# Nanobody substitutions against a PTS sugar transporter subunit

The target was PTS sugar transporter subunit IIA from Clostridium innocuum.

Target sequence: MKDKEEILDIICRNAIEKYKLDDEFLEVIKAREQITSSYFGNCIAVPHPLTPFSDETFVSLGVLKKPIAWDKNHNVRVVMLVSIEKNNPKAFQFWYYMSTFVRNEELLQNFFKKTSFLRFTEILKISLEKDFD

Starting nanobody, numbered sequentially along the chain: QVQLVESGGGLVQPGGSLRLSCAASRSISSVDAVGWYRQAPGKERESVASHWTGGYTLYADSVKGRFTISRDNAKNTVYLQMNSLKPEDTAVYYCTTLNLDNLTFSWGQGTQVTVSS

Predicted starting complex, target first:
Amino acid sequence: MKDKEEILDIICRNAIEKYKLDDEFLEVIKAREQITSSYFGNCIAVPHPLTPFSDETFVSLGVLKKPIAWDKNHNVRVVMLVSIEKNNPKAFQFWYYMSTFVRNEELLQNFFKKTSFLRFTEILKISLEKDFD
Amino acid sequence: QVQLVESGGGLVQPGGSLRLSCAASRSISSVDAVGWYRQAPGKERESVASHWTGGYTLYADSVKGRFTISRDNAKNTVYLQMNSLKPEDTAVYYCTTLNLDNLTFSWGQGTQVTVSS
């Protein structure tokens, strides 16, 4: 069974390869996670760097078959790795919409009942595109 | 939660300047970001400026070079210095704070800025 460290390693290394990031990215994510848990509610964790690291803004999504312990008090089933590029003027707006999404229990319940991680990805993408108009 | 109260709005001629202030009811030294949004009549709310942990700032392209965000943690106050104002800057301006430890936003009630001859 994979634990938090293994999940972070997997999702970060995939992002490093896909977005051509410096290998230091994994250590930057771990350093932020050590300050405080990236648990944002409703079984969702949102690992992210303290300061801009990437040349592109991206979200990498991991949906776990079984919940895992993320911190002392919380289990997660969804890991949303977020990296916002330096000088993205919509960074504040992004986090606002993230906060509303992770707290929308009705939307999340409907998503998980239908068991489609592709549907989850589509819903999030639509919300982000609206926010950047 | 943190309560935010904006002030400093008003009517100004094109080319003029205004300084908005945002008083926070609690310490803002530990928040991850402070920011300003605006909403013009008939338009959606847009991010104008933000100041992040680590000292970096972000600006909308439409205000870059004209607006400066700053904060005074000792006074729990966020500022927006607006120079070279244009009619397109007419909007209600909102102060916000973001704490990523618990993904919490706080919003003010807004202050009106009108740029007109």

Every structure and every statement about binding here came from computation rather than measurement.

## Variant 1

Changing the binder's phenylalanine 105 to leucine, in CDR3, gave a poorer predicted binder. Phe105 had rested against the target's Phe92, Trp95 and Tyr96, an aromatic patch on a helix, and the variant could not be placed reliably on the target. Leucine is hydrophobic too, but it probably lacked the broad face needed to span those rings.

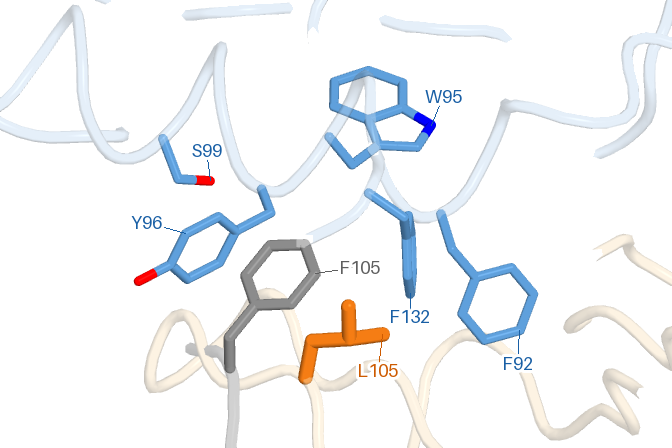
Phenylalanine 105 to leucine beside the target's Phe92, Trp95 and Tyr96, with the old side chain gray, the new one orange and target residues blue. Only one of the repeated predictions is pictured each time, with dashes for its possible hydrogen bonds; the text follows the consensus of the predictions, so the two can differ.

## Variant 2

With glycine 35 to asparagine in CDR1 and leucine 100 to histidine in CDR3, predicted affinity rose. Asn35 sat against the target's Phe92, which glycine had only grazed. His100 gave up leucine's contact with the target's Trp95 and lightly brushed its Arg32, Phe40 and Leu50. The binder's Tyr56 also gained a hydrogen bond to the backbone of the target's Asn87. Filling space beside Phe92 may have helped, but neither substitution was tested alone. This became the running best.

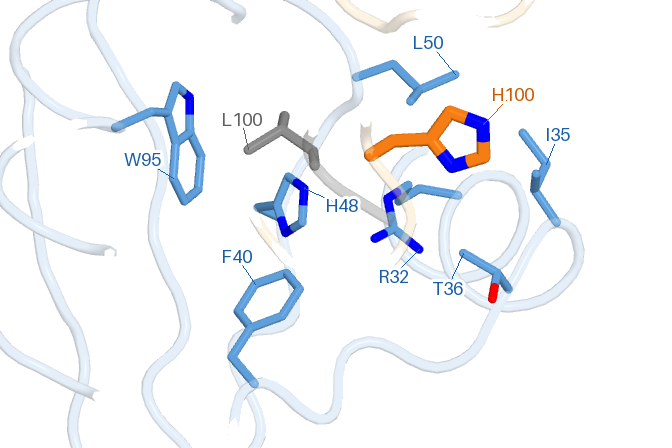
Leucine 100 to histidine, with target residues including Arg32, Phe40, Leu50 and Trp95.

## Variant 3

Tyrosine 56 to phenylalanine in CDR2, paired with leucine 98 to aspartate in CDR3, underperformed badly in silico. Tyr56 had lain against the target's Thr51 and Pro52 and hydrogen-bonded to its Asn87, while Leu98 had touched its Phe92 and Trp95. No dependable binding mode emerged. Losing the hydroxyl or putting a charge against aromatic rings could each have been responsible, and both substitutions were dropped.

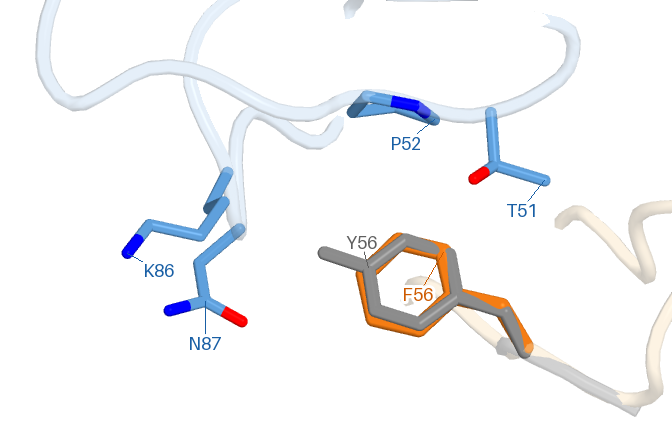
Tyrosine 56 to phenylalanine near the target's Thr51, Pro52 and Asn87, with the variant laid onto the earlier design's pose.

## Variant 4

Two CDR2 substitutions, tyrosine 56 to methionine and leucine 58 to glutamate, were together predicted to be harmful. Both original residues had contacted the target's loop residue Asn87, and the variant's placement was uncertain. Methionine lacks tyrosine's ring and hydroxyl, and glutamate put a charge where a nonpolar contact had been, so either may have loosened the hold on that loop.

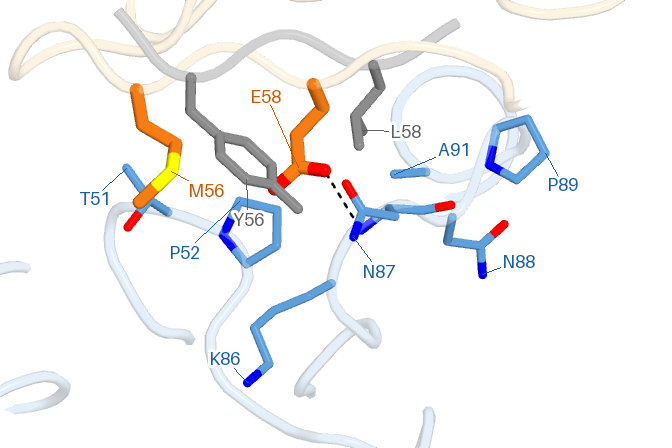
Tyrosine 56 to methionine and leucine 58 to glutamate near the target's Pro52, Asn87 and Asn88.

## Variant 5

Aspartate 32 to glutamine and alanine 33 to leucine, both in CDR1, left predicted affinity about level. Asp32 had only skimmed the target's Leu50, and Gln32 found no lasting partner. Leu33 met the target's Phe92 as alanine had, but the binder's Trp52 lost that ring and its Tyr37 lost the target's Phe132. The extra bulk seemed to rearrange the contacts without improving them, and the running best stood.

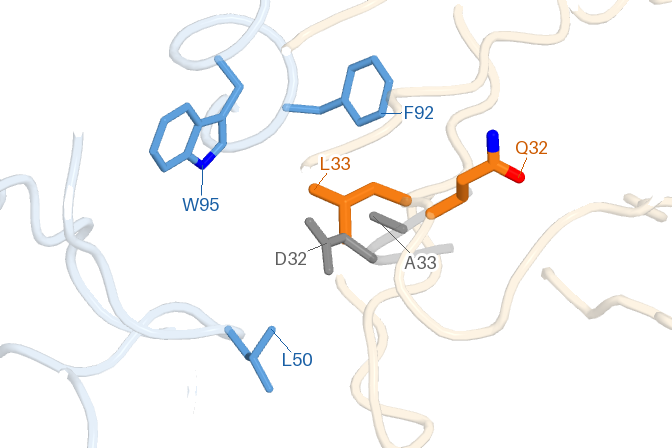
Aspartate 32 to glutamine and alanine 33 to leucine, with the target's Leu50, Phe92 and Trp95.

## Variant 6

Valine 34 to tryptophan in CDR1, tryptophan 52 to histidine in CDR2 and asparagine 102 to isoleucine in CDR3 made a far poorer predicted binder. Val34 had been marginal to the target's Phe92, Trp52 had covered its Ala91, Phe92 and Trp95, and Asn102 had formed a backbone hydrogen bond with its Arg103. The modelled complex was no longer trustworthy. Shrinking Trp52 or crowding the normally inward-facing position 34 could explain this, but the effects could not be separated.

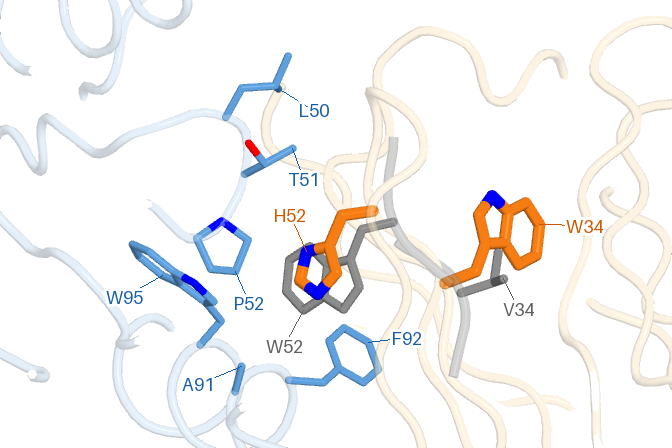
Valine 34 to tryptophan and tryptophan 52 to histidine near the target's Ala91, Phe92 and Trp95.

## Variant 7

Threonine 53 to proline, in CDR2, outperformed the running best in silico. Threonine had hardly reached the target's Thr51, whereas proline nestled against both Leu50 and Thr51. The binder's Val31 also gained contact with the target's Ile35 and Leu50, and its His100 with Leu50. Proline's rigid, nonpolar ring may have shaped CDR2 to suit this target loop. It was carried forward.

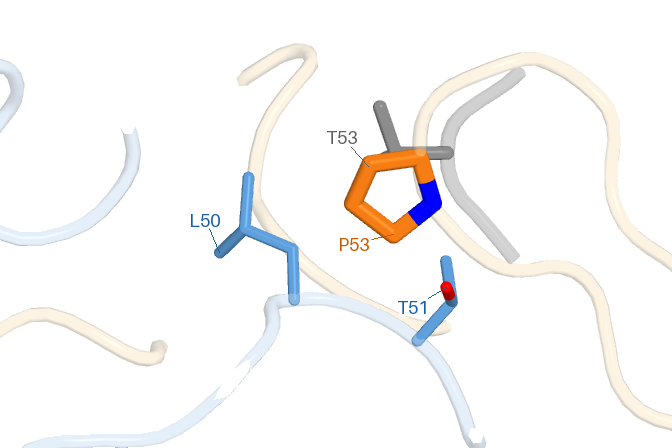
Threonine 53 to proline beside the target's Leu50 and Thr51.

## Variant 8

Leucine 103 to isoleucine, in CDR3, was predicted to be harmless, though no improvement. Isoleucine lost leucine's contacts with the target's Trp95 and Ser99 but kept the one with Phe40 and the backbone hydrogen bond to Arg103. A similar hydrophobic side chain apparently sufficed. Leucine stayed.

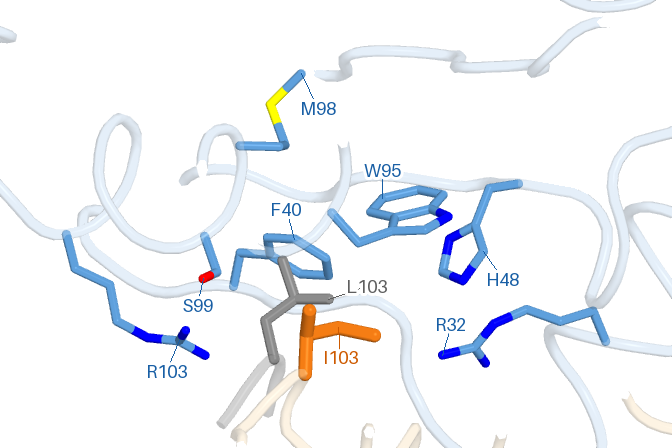
Leucine 103 to isoleucine among target residues including Phe40, Trp95, Ser99 and Arg103.

## Variant 9

Predicted affinity hardly moved with tyrosine 59 to arginine in CDR2. Both side chains had only a glancing contact with the target's Pro89, so their chemistry probably mattered little at this edge. The substitution was not kept.

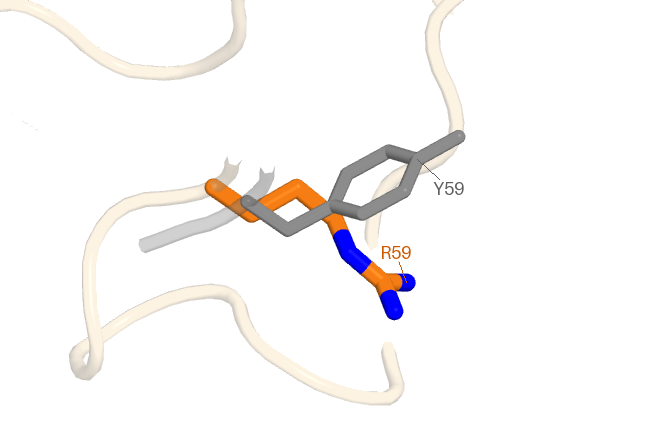
Tyrosine 59 to arginine, with no target residue close enough to draw.

## Variant 10

Leucine 98 to tyrosine, in CDR3, produced a better predicted binder. Tyrosine preserved leucine's contacts with the target's Phe92 and Trp95 and added hydrogen bonds to its His48 and Trp95. A ring tipped with a hydroxyl seemed well suited to an aromatic site with polar groups within reach.

The binder's His100 also settled against the target's Arg32, and its Leu103 against Thr36 and Ser38. In exchange, Trp52 let go of the target's Trp95, Tyr56 of Thr51, and Asn102 of Arg103. This became the running best.

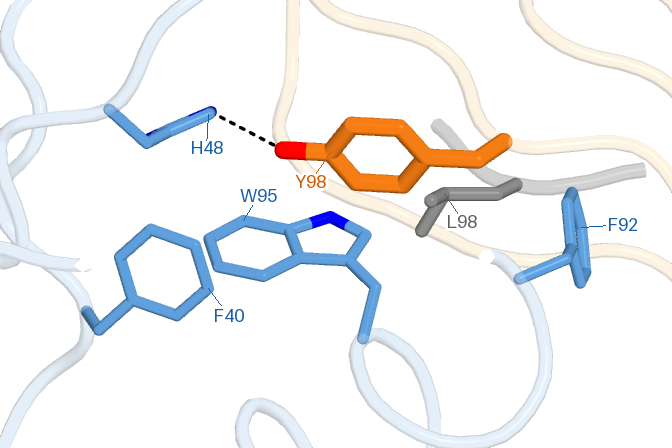
Leucine 98 to tyrosine with the target's Phe40, His48, Phe92 and Trp95.

## Variant 11

Predicted affinity fell sharply with proline 53 to leucine in CDR2, plus threonine 97 to phenylalanine and phenylalanine 105 to leucine in CDR3. The binder shifted on the target. Leu53 met the target's Ile35 instead of Leu50 and Thr51, and Phe97, like threonine, only grazed Phe92. Leu105 kept the target's Tyr96 and reached Phe132 but lost Phe92, Trp95 and Ser99.

Gains elsewhere, including a salt bridge from the binder's Asp32 to the target's Arg32, did not compensate. Earlier single substitutions had favored both Pro53 and Phe105, so their removal probably contributed. Nothing was retained.

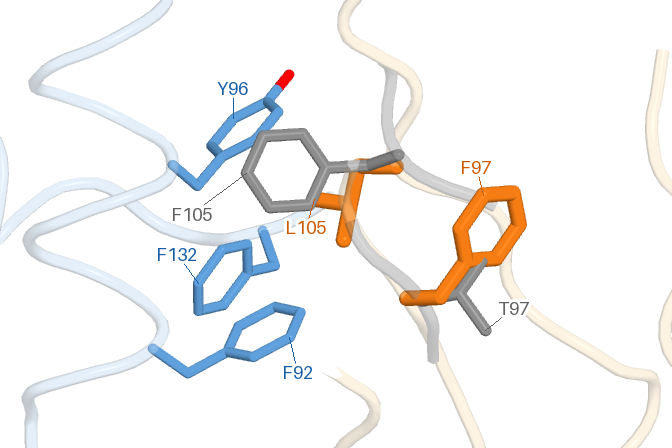
Threonine 97 to phenylalanine and phenylalanine 105 to leucine near the target's Phe92, Tyr96 and Phe132, with the old binder laid onto the new pose.

## Variant 12

Glycine 55 to aspartate, in CDR2, was neutral in silico. Neither residue engaged the target consistently, so the new charge presumably faced solvent. Glycine remained.

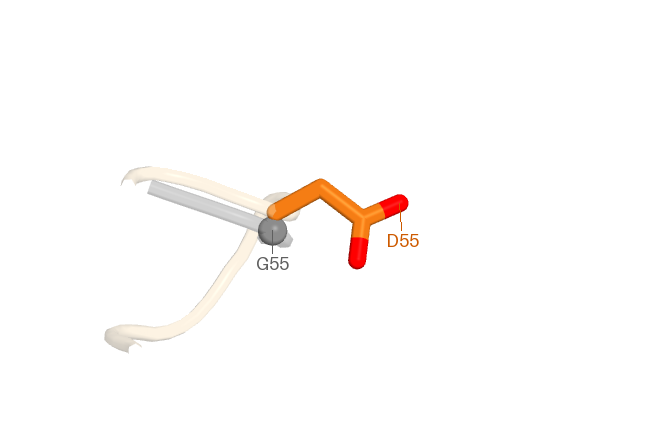
Glycine 55 to aspartate, with no target residue near enough to show.

## Variant 13

Three CDR3 substitutions, asparagine 99 to glutamate, aspartate 101 to arginine and threonine 104 to glycine, were jointly predicted to be helpful. Positions 99 and 104 had no stable target partner before or after, and Arg101 merely brushed the target's Ile35 and Thr36, as aspartate had. The binder's Pro53 even lost touch with the target's Leu50. The contacts did not explain the gain. All three entered the running best.

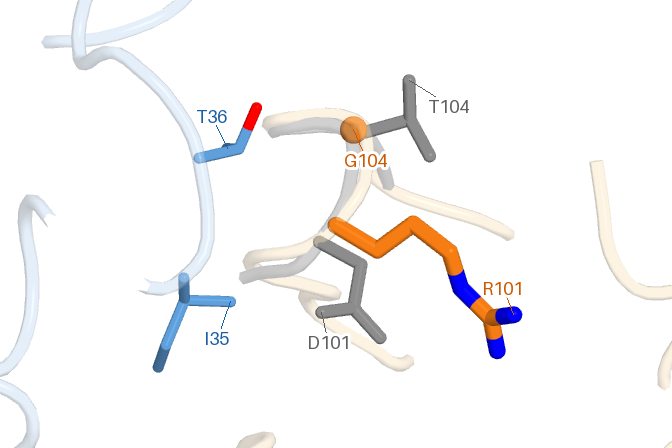
Aspartate 101 to arginine and threonine 104 to glycine, with the target's Ile35 and Thr36.

## Variant 14

Tyrosine 56 to glutamate in CDR2, with leucine 103 to phenylalanine and phenylalanine 105 to glutamate in CDR3, underperformed by a wide margin in silico. Tyr56 had held the target's Pro52 and Asn87, Leu103 its Thr36, Ser38, Phe40 and Arg103, and Phe105 the aromatic helix. No convincing complex was predicted. Replacing interface rings with charges was a plausible cause, though the bulkier Phe103 may also have interfered. The variant was set aside.

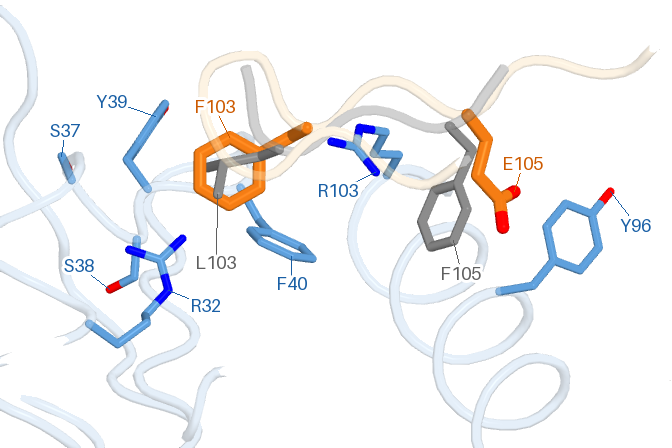
Leucine 103 to phenylalanine and phenylalanine 105 to glutamate near the target's Ser38, Phe40, Tyr96 and Arg103.

## Variant 15

Leucine 103 to aspartate, in CDR3, lowered predicted affinity. Aspartate formed a salt bridge with the target's Arg32 and kept the Phe40 contact and the backbone bond to Arg103, but lost Thr36 and Ser38. The binder's Tyr98 lost its hydrogen bond to the target's His48, and His100 lost its bond to Arg32. Since isoleucine had been tolerated, the charge probably cost more in disrupted neighbors than its salt bridge repaid. Leucine stayed.

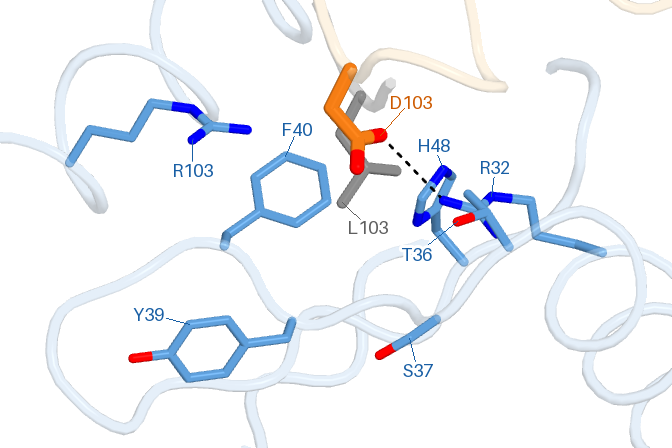
Leucine 103 to aspartate among target residues including Arg32, Thr36, Phe40 and Arg103.

## The overall best design

Variant 13 was the overall best, a far better predicted binder than the start, with a confidently modelled interface. It carried the substitutions from variants 2, 7, 10 and 13.

Final sequence: QVQLVESGGGLVQPGGSLRLSCAASRSISSVDAVNWYRQAPGKERESVASHWPGGYTLYADSVKGRFTISRDNAKNTVYLQMNSLKPEDTAVYYCTTYEHRNLGFSWGQGTQVTVSS

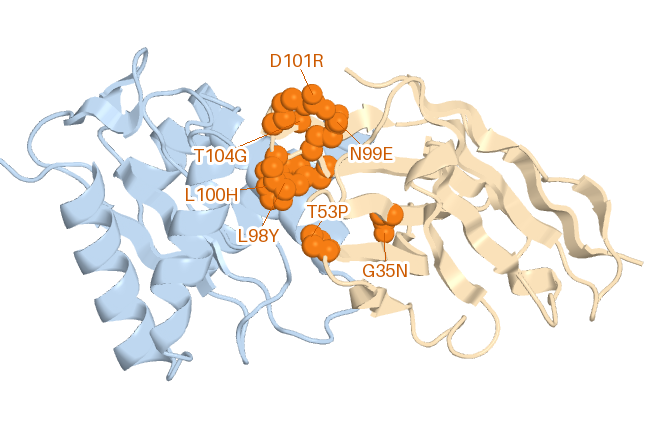
The final complex, with the target pale blue, the binder pale orange and side chains that differ from the start as orange spheres.

## What this target wants

The predictions favored covering the target's helical Phe92, Trp95 and Tyr96 with aromatic side chains: phenylalanine at binder position 105 and tyrosine at 98, whose hydroxyl could also reach the target's His48. The binder's Tyr37, Trp52 and Trp107 completed that cover, with the smaller Ala33, Asn35 and Thr96 against Phe92.

Around this core, they favored proline at binder position 53 beside the target's Thr51, and leucine or isoleucine at 103 against its Phe40. The binder's Tyr56 and Leu58 held the target's Asn87, while Val31 and His100 met its Ile35 and Leu50, although none of these was tested alone. Glu99, Arg101 and Gly104 in the binder were favored only as a group.

The predictions argued against shrinking the binder's Phe105 or putting aspartate at 103, even for a salt bridge. Every variant that replaced Tyr56 or placed an acid at 58, 98 or 105 also fared worse, always with other substitutions present. The peripheral positions 55 and 59 tolerated a charge but offered no predicted gain.